# Reshaping a nanobody against a PIN domain-containing protein

The surface covered by this nanobody was mostly helical, a mix of hydrophobic and charged side chains edged by short loops. It belonged to a PIN domain-containing protein from Bacillota.

The target: MKIMIDTNLVLDLLLKRKPFDEAAYKIFKLSEEEKIEAFIASFAITDIYYFLRKELSHEICIEAINTLMEIAKPVSIAKKDIEKALRFSEFNDLEDALQLQCAKKIKADYIVTRDERFLKLTNKAITPDEFLKLYEK

The starting nanobody: QVQLVESGGGLVRTGGSLRLSCAASGSTSSIVVYKWYRQAPGLQREWIATIYRGGGTNYASSVEGRFTGSRENEETVYLYLNNLEPEDTAVYYCEVSLSRLFVTYWGQGTQVTVSS

Predicted structure:
Amino acid sequence: MKIMIDTNLVLDLLLKRKPFDEAAYKIFKLSEEEKIEAFIASFAITDIYYFLRKELSHEICIEAINTLMEIAKPVSIAKKDIEKALRFSEFNDLEDALQLQCAKKIKADYIVTRDERFLKLTNKAITPDEFLKLYEK
Amino acid sequence: QVQLVESGGGLVRTGGSLRLSCAASGSTSSIVVYKWYRQAPGLQREWIATIYRGGGTNYASSVEGRFTGSRENEETVYLYLNNLEPEDTAVYYCEVSLSRLFVTYWGQGTQVTVSS
Repeated sequence: MKIMIDTNLVLDLLLKRKPFDEAAYKIFKLSEEEKIEAFIASFAITDIYYFLRKELSHEICIEAINTLMEIAKPVSIAKKDIEKALRFSEFNDLEDALQLQCAKKIKADYIVTRDERFLKLTNKAITPDEFLKLYEK
Repeated sequence: QVQLVESGGGLVRTGGSLRLSCAASGSTSSIVVYKWYRQAPGLQREWIATIYRGGGTNYASSVEGRFTGSRENEETVYLYLNNLEPEDTAVYYCEVSLSRLFVTYWGQGTQVTVSS
């Protein structure tokens, strides 16, 4: 099972953000146990670093990102991916369009997100709690 | 490996104040975040405060405005409990999370008792 994970779910894990951190923990634990394959957009790493640096030193941010790379696979962005994402121009958020293109590229079964706009954009989008309920059945 | 020792608990009257401390020792350089929890008799453990290594804080709505977390240094955090009420009676626990994923440590807890 392949899942695409948005930036906020990664931050929920790495910054232990209540009340979302327990669901993030469980999902990434499944990936560590190789029960699922978790993917993140490669461009999201800079956003992750930016938000981590608000609370953490450079060295600790790098350590956290390195441990993330042990359990999640980055998805590369090429020119064709950008061109396809730009064709979703009716959306007000280019980052969401790029995330969707990454999910399509890897043929993700689900996109795990808390973003209401994303949940309305595709039937592959699912909340972390709903994903865990579906997986555990 | 990290050891945590909470202290500063005790008996106080309604409206009183206490300062709890959490002292970490051992391999502390990888600590990302300290959290305070409490557990009243017969209840589930409740998250109450988060204190990041960088000094950022976040609180549960039940204690916001009354409790204040702060970092003394890289190994010690405080929780200031103000305007205490009998429902604040609980064992207070400190938790740390490391930069290595899925690694957390807990202290033994410190008792806070608020009399009417």

All structures and binding effects here were model predictions, and experiments might show otherwise. Numbering runs sequentially along each chain, without an antibody scheme. Each step altered the best design so far, which we call the template. Replaced residues were always the binder's, and the partners they touched were the target's.

## Serine in place of Gly56, alanine in place of Leu101

We began in two of the binding loops. In CDR2, Gly56 hydrogen-bonded through its backbone to the target's Glu55. In CDR3, Leu101 lay against Leu13, Thr67 and Ile71.

Versus the template, the double replacement was predicted to bind better, and it became the new template. Ser56 also hydrogen-bonded to Glu55. Ala101 kept Leu13, gave up Thr67 and Ile71, and gained a backbone hydrogen bond to Lys16, while the binder's Arg53 reached the target's Leu56. Serine's hydroxyl plausibly suited the acidic Glu55, but neither replacement was tested alone.

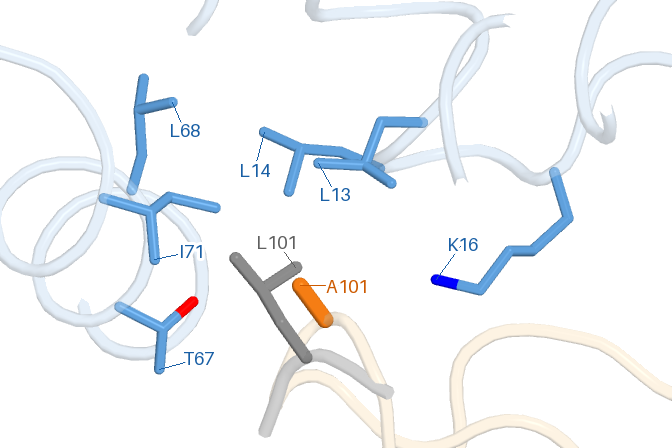
Alanine in place of Leu101 near the target's Leu13, Lys16, Thr67 and Ile71, with the old side chain gray, the new one orange and target residues blue. Dashes in these pictures mark polar contacts in a single prediction; the text counts only contacts that most of the models share.

## Glycine in place of Ile31, phenylalanine in place of Tyr52, tyrosine in place of Arg53

Ile31, in CDR1, only grazed the target's Ile60. In CDR2, Tyr52 rested on Leu15 and Glu55 and hydrogen-bonded to the Leu15 backbone, while Arg53 leaned on Leu56 and Ile60.

What these replacements produced was far weaker predicted binding. The variant could not be placed reliably on the target. Phenylalanine lacks tyrosine's hydrogen-bonding hydroxyl, which made position 52 one suspect among three.

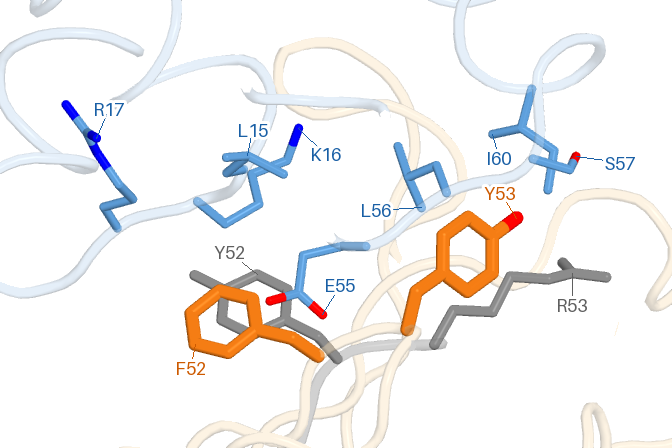
Tyrosine in place of Arg53 and phenylalanine in place of Tyr52, laid onto the template's pose near the target's Leu15, Glu55, Leu56 and Ile60.

## Serine in place of Val32, tryptophan in place of Ser97, glutamate in place of Phe102

Val32, in CDR1, touched the target's Leu56. In CDR3, Ser97 sat against Lys16, and Phe102 nestled among Tyr25, Phe28, Lys29, Glu32 and Ile71.

With these replacements, the binder was expected to hold the target far less avidly, and its position became uncertain. A negative charge in that largely hydrophobic pocket, beside Glu32, was probably costly, though tryptophan's bulk or the missing valine could also have mattered.

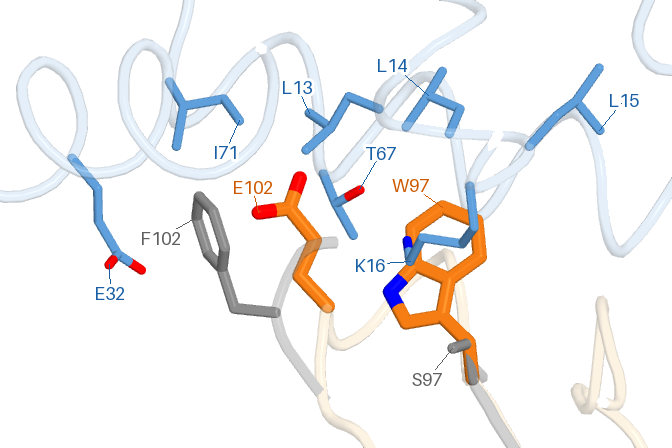
Glutamate in place of Phe102 and tryptophan in place of Ser97, overlaid on the template's pose near the target's Lys16, Glu32 and Ile71.

## Threonine in place of Ser97, glutamine in place of Phe102

This step revisited the CDR3 serine against Lys16 and the ring in the pocket around Phe28.

Built from the template, this variant was by far the weaker predicted binder. Again no trustworthy arrangement emerged. Threonine adds only a methyl group, so losing the aromatic ring seemed the likelier cause, though the two were not separated.

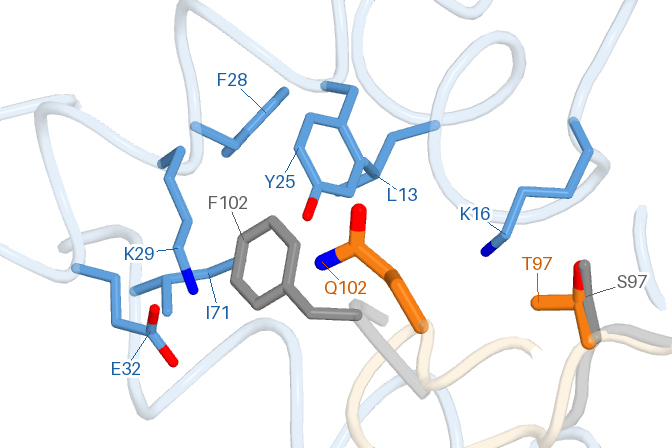
Glutamine in place of Phe102 and threonine in place of Ser97, overlaid on the template's pose near the target's Lys16, Tyr25, Phe28 and Ile71.

## Valine in place of Tyr52, lysine in place of Ser99

Tyr52 held the target's Leu15 and Glu55. Ser99, in CDR3, lay against Glu63 and Ala64, hydrogen-bonding to Glu63 and, through its backbone, to Thr67.

Versus the template, the pair was predicted to bind far worse. How it would sit remained unclear. Valine offered neither ring nor hydroxyl, and lysine, despite the acid nearby, may have been too long to fit.

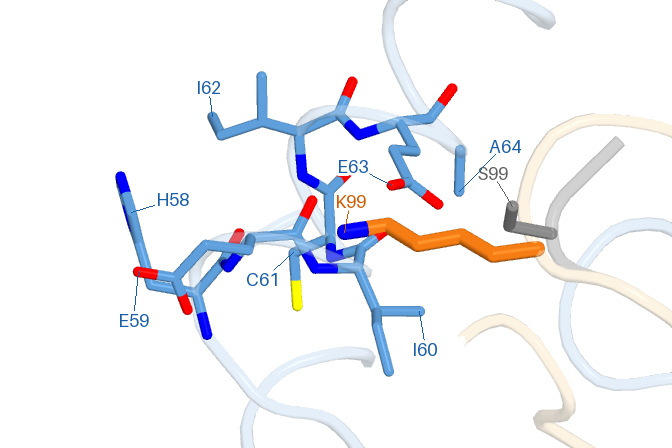
Lysine in place of Ser99, laid onto the template's pose near the target's Ile60, Glu63 and Ala64.

## Alanine in place of Ser99

Here only Ser99 changed, the residue hydrogen-bonded to the target's Glu63 and Thr67.

What alanine produced was tighter predicted binding, and it joined the template. Ala99 still touched Glu63 and Ala64, but both hydrogen bonds were gone. Burying a hydroxyl means stripping away its water, and perhaps serine's bonding had not repaid that cost. A small nonpolar side chain apparently suited this spot on the helix.

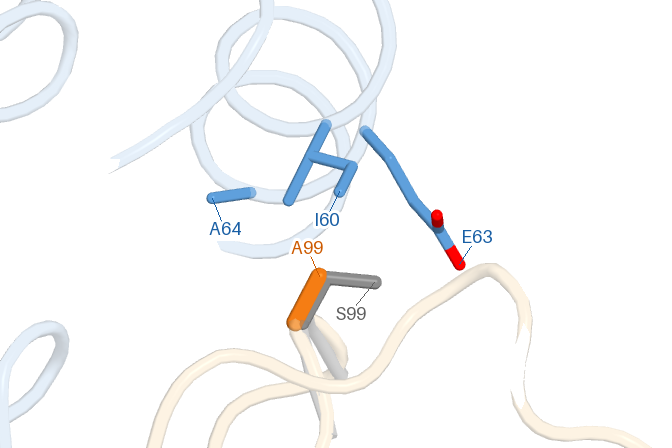
Alanine in place of Ser99, beside the target's Ile60, Glu63 and Ala64.

## Glutamine in place of Arg53, leucine in place of Gly54, leucine in place of Ala101

In CDR2, Arg53 rested on the target's Leu56 and Ile60, and Gly54 made a backbone-to-backbone hydrogen bond with Glu55. In CDR3, Ala101 touched Leu13 and bonded to Lys16.

With these three, the binder was expected to grip more avidly, and all were carried forward. Gln53 kept arginine's packing and added hydrogen bonds to the side chain and backbone of Ser57. Leu54 kept the backbone bond and spread over Glu55, Leu56 and Ser57. The restored Leu101 traded the Lys16 bond for Thr67 and Ile71.

The binder's Arg100 lost its contact with Thr67 and its salt bridge to Glu70. Fuller coverage of the target probably outweighed that, although the credit could not be divided.

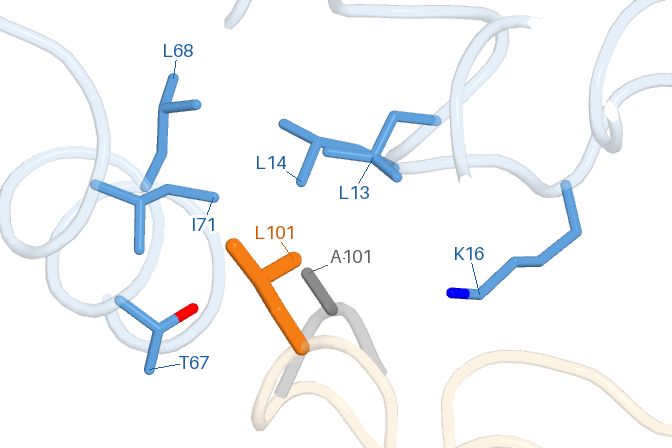
Leucine in place of Ala101, near the target's Leu13, Lys16, Thr67 and Ile71.

## Isoleucine in place of Gln53, histidine in place of Ser56

Both sites were in CDR2. Gln53 engaged the target's Leu56, Ser57 and Ile60, and Ser56 bonded to Glu55.

This variant of the template was much the weaker predicted binder. His56 kept the hydrogen bond and pressed against Glu55, but Ile53 held only Leu56. The binder's Leu54 slipped off Ser57, though Leu101 gained Leu14. Isoleucine has no amide to bond with Ser57, which may explain part of the loss.

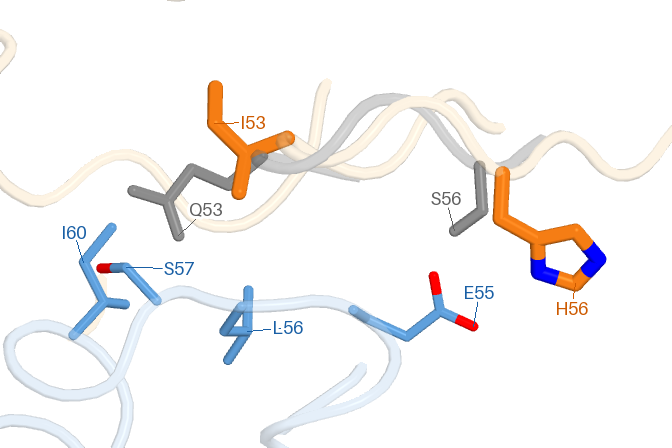
Isoleucine in place of Gln53 and histidine in place of Ser56, near the target's Glu55, Leu56, Ser57 and Ile60.

## Glycine in place of Ser29

Ser29, in CDR1, merely brushed the target's Ile60.

Versus the template, glycine was predicted to bind about equally well, and serine stayed. The contact remained marginal, suggesting that this side chain contributed little.

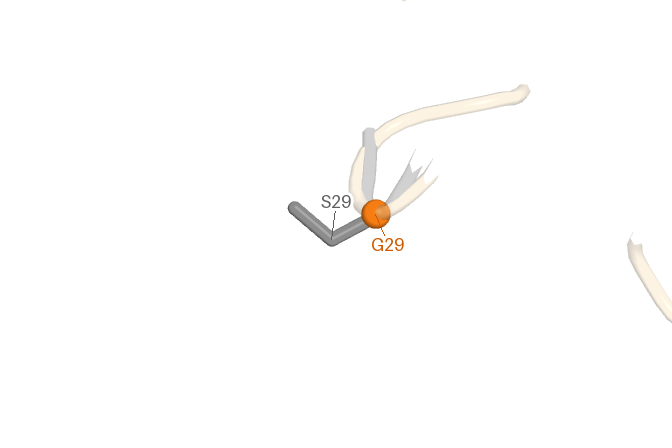
Glycine in place of Ser29, with no target residue close enough to draw.

## Tyrosine in place of Gln53, glutamine in place of Ser97

Gln53 supplied CDR2's hydrogen bonds to the target's Ser57, while Ser97 in CDR3 touched Lys16.

What this pair produced was far weaker computed binding. Tyr53 covered Leu56, Ser57 and Ile60 without hydrogen-bonding, and Gln97 still touched Lys16. The binder's Leu54 lost Ser57, while Arg100 regained its salt bridge to Glu70. Packing at position 53 seemed a poor substitute for the amide's bonds, though Gln97 might have shared the blame.

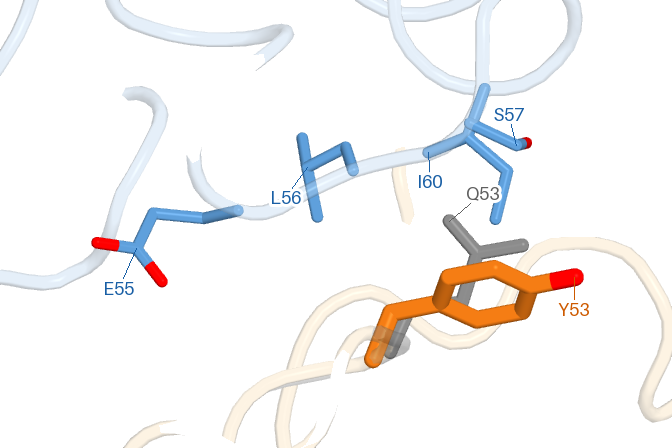
Tyrosine in place of Gln53, near the target's Leu56, Ser57 and Ile60.

## Arginine in place of Lys35, tryptophan in place of Ser56

Lys35, in CDR1, lay against the target's Lys16 and hydrogen-bonded to its backbone. It also formed a salt bridge with Asp21, close to the like-charged Lys18. Ser56 bonded to Glu55.

With these larger side chains, the binder was expected to bind far less avidly. Arg35 kept the salt bridge but lost the backbone bond. Trp56 touched Glu55 without bonding, and the binder's Leu54 lost Ser57. Preserving charge was apparently not enough, and either missing hydrogen bond could have mattered.

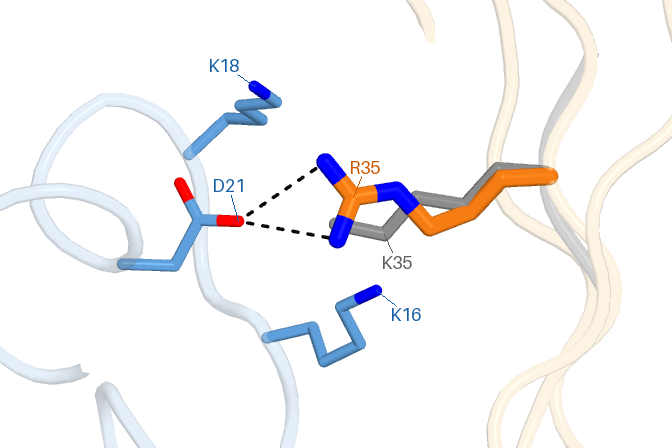
Arginine in place of Lys35, near the target's Lys16, Lys18 and Asp21.

## Glycine in place of Leu54, proline in place of Leu101

Leu54 in CDR2 covered the target's Glu55, Leu56 and Ser57. Leu101 in CDR3 covered Leu13, Thr67 and Ile71.

Built from the template, this variant was the weaker predicted binder. Gly54 kept only the backbone bond, and neighboring Gln53 let go of Ser57 and Ile60. Pro101 touched Leu13 and Leu14 and made a backbone bond with Lys16, while Arg100 recovered Thr67 and Glu70. Leu54 may therefore have helped hold Gln53 in place, although proline's effect was not isolated.

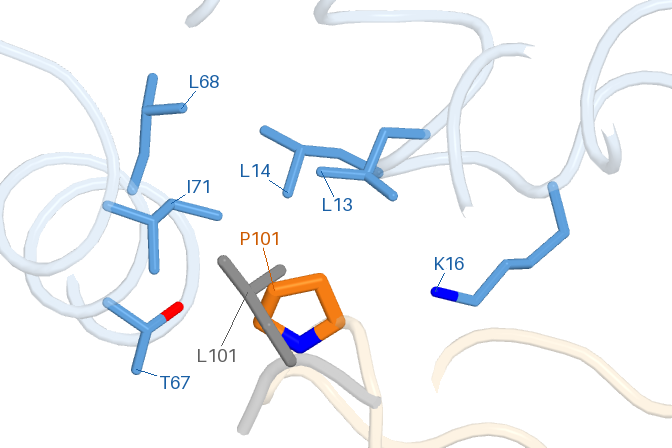
Proline in place of Leu101, near the target's Leu13, Leu14, Lys16, Thr67 and Ile71.

## Aspartate in place of Leu54, methionine in place of Phe102

Leu54 lay along the target's Glu55 to Ser57, and Phe102 filled the pocket lined by Tyr25, Phe28 and Ile71.

Versus the template, the variant was predicted to bind far worse. It had no dependable placement. Aspartate could have been repelled by Glu55, and flexible methionine, though hydrophobic, may not have matched a flat ring.

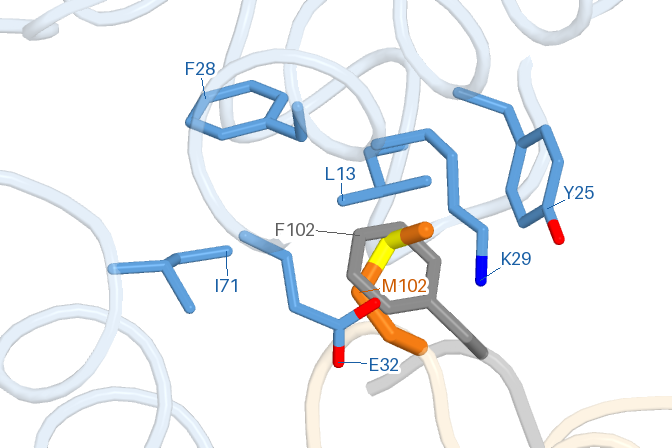
Methionine in place of Phe102, among the target's Tyr25, Phe28, Lys29, Glu32 and Ile71.

## Aspartate in place of Ser30, asparagine in place of Tyr52

Ser30, in CDR1, hydrogen-bonded to the target's Glu63. Tyr52, in CDR2, rested on Leu15 and Glu55 and bonded to the Leu15 backbone.

What these replacements produced was much weaker predicted binding. Asp30 set a negative charge beside Glu63, and Asn52 bonded to Glu55 but abandoned Leu15. The binder's framework Tyr37 lost Lys18, and Gln53 lost its bond to the Ser57 backbone. New contacts, Lys35 with Lys18 and Leu101 with Leu14, did not compensate. Repulsion and the missing ring were both plausible causes.

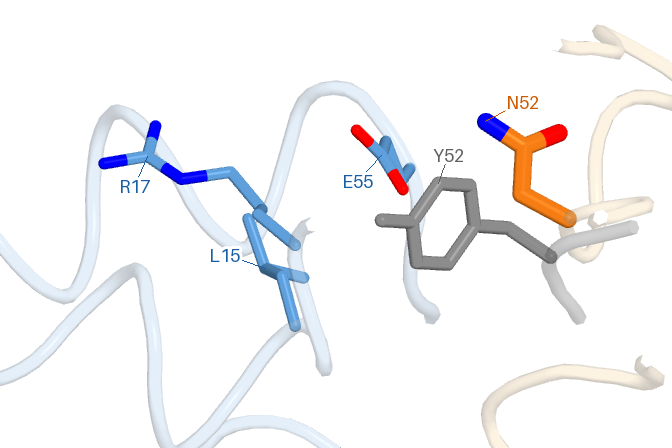
Asparagine in place of Tyr52, near the target's Leu15, Arg17 and Glu55.

## Proline in place of Val33, asparagine in place of Ser56

Val33, in CDR1, leaned on the target's Lys16, and Ser56, in CDR2, bonded to Glu55.

With this pair, the binder was expected to bind less avidly. Pro33 still touched Lys16. Asn56 kept the Glu55 bond, packed against that residue and added a bond to the target's Lys54 backbone, while the binder's Leu54 lost Ser57. These contacts did not readily explain the decline.

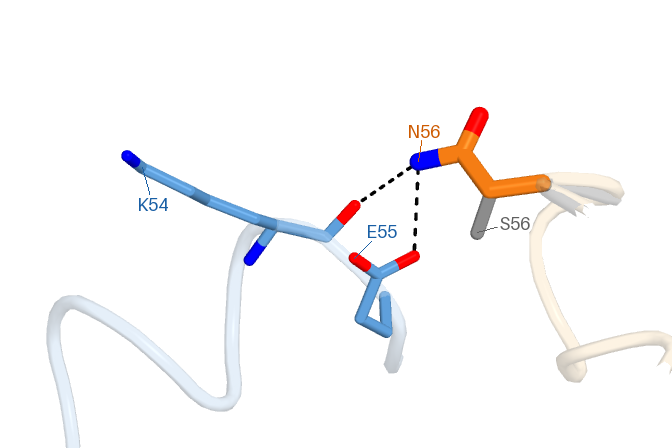
Asparagine in place of Ser56, paired here with proline in place of Val33, beside the target's Lys54 and Glu55.

## Asparagine in place of Ser56

This time Ser56, the partner of the target's Glu55, was replaced alone.

The variant was predicted to be neither appreciably stronger nor weaker than the template, so serine remained. Asn56 made the same contacts as in the previous step, to no evident benefit. That pointed to proline as the earlier problem, perhaps because its ring constrained the CDR1 backbone.

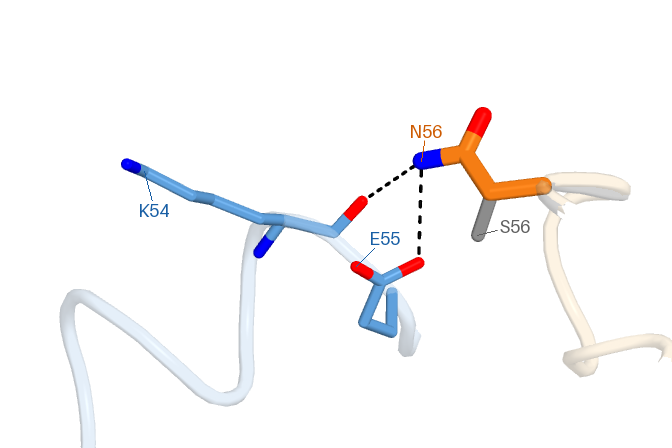
Asparagine in place of Ser56 on its own, beside the target's Lys54 and Glu55.

## The best design and what this target wanted

The best design overall was this: QVQLVESGGGLVRTGGSLRLSCAASGSTSSIVVYKWYRQAPGLQREWIATIYQLGSTNYASSVEGRFTGSRENEETVYLYLNNLEPEDTAVYYCEVSLARLFVTYWGQGTQVTVSS

It carried glutamine in place of Arg53, leucine in place of Gly54, serine in place of Gly56 and alanine in place of Ser99, with Leu101 restored. Its interface was modelled with confidence, and its predicted binding was far better than the starting nanobody's.

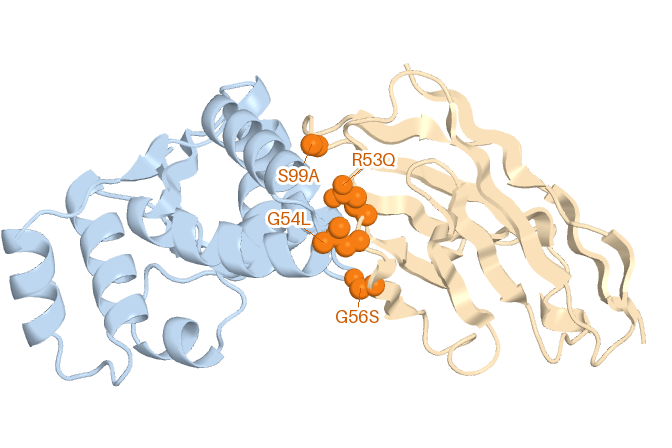
The whole final complex, with the target pale blue, the binder pale orange and side chains differing from the start shown as orange spheres.

In CDR3, the predictions favored an aromatic Phe102 in the pocket around the target's Phe28, Leu101 against Leu13 and Ile71, and small residues at 97 and 99. In CDR2, they favored Tyr52 on the target's Leu15, the Gln53 amide on Ser57, hydrophobic Leu54 beside it, and serine or asparagine at 56 facing Glu55. In CDR1, they favored keeping Ser30 on Glu63, Val33 on Lys16, and Lys35 bridging Lys16 and Asp21.

Most of these preferences were inferred from combined replacements. With that caution, the predictions argued against acids near the target's Glu32, Glu55 or Glu63, bulky rings at binder position 56, proline at 33, and giving up Tyr52 or Phe102.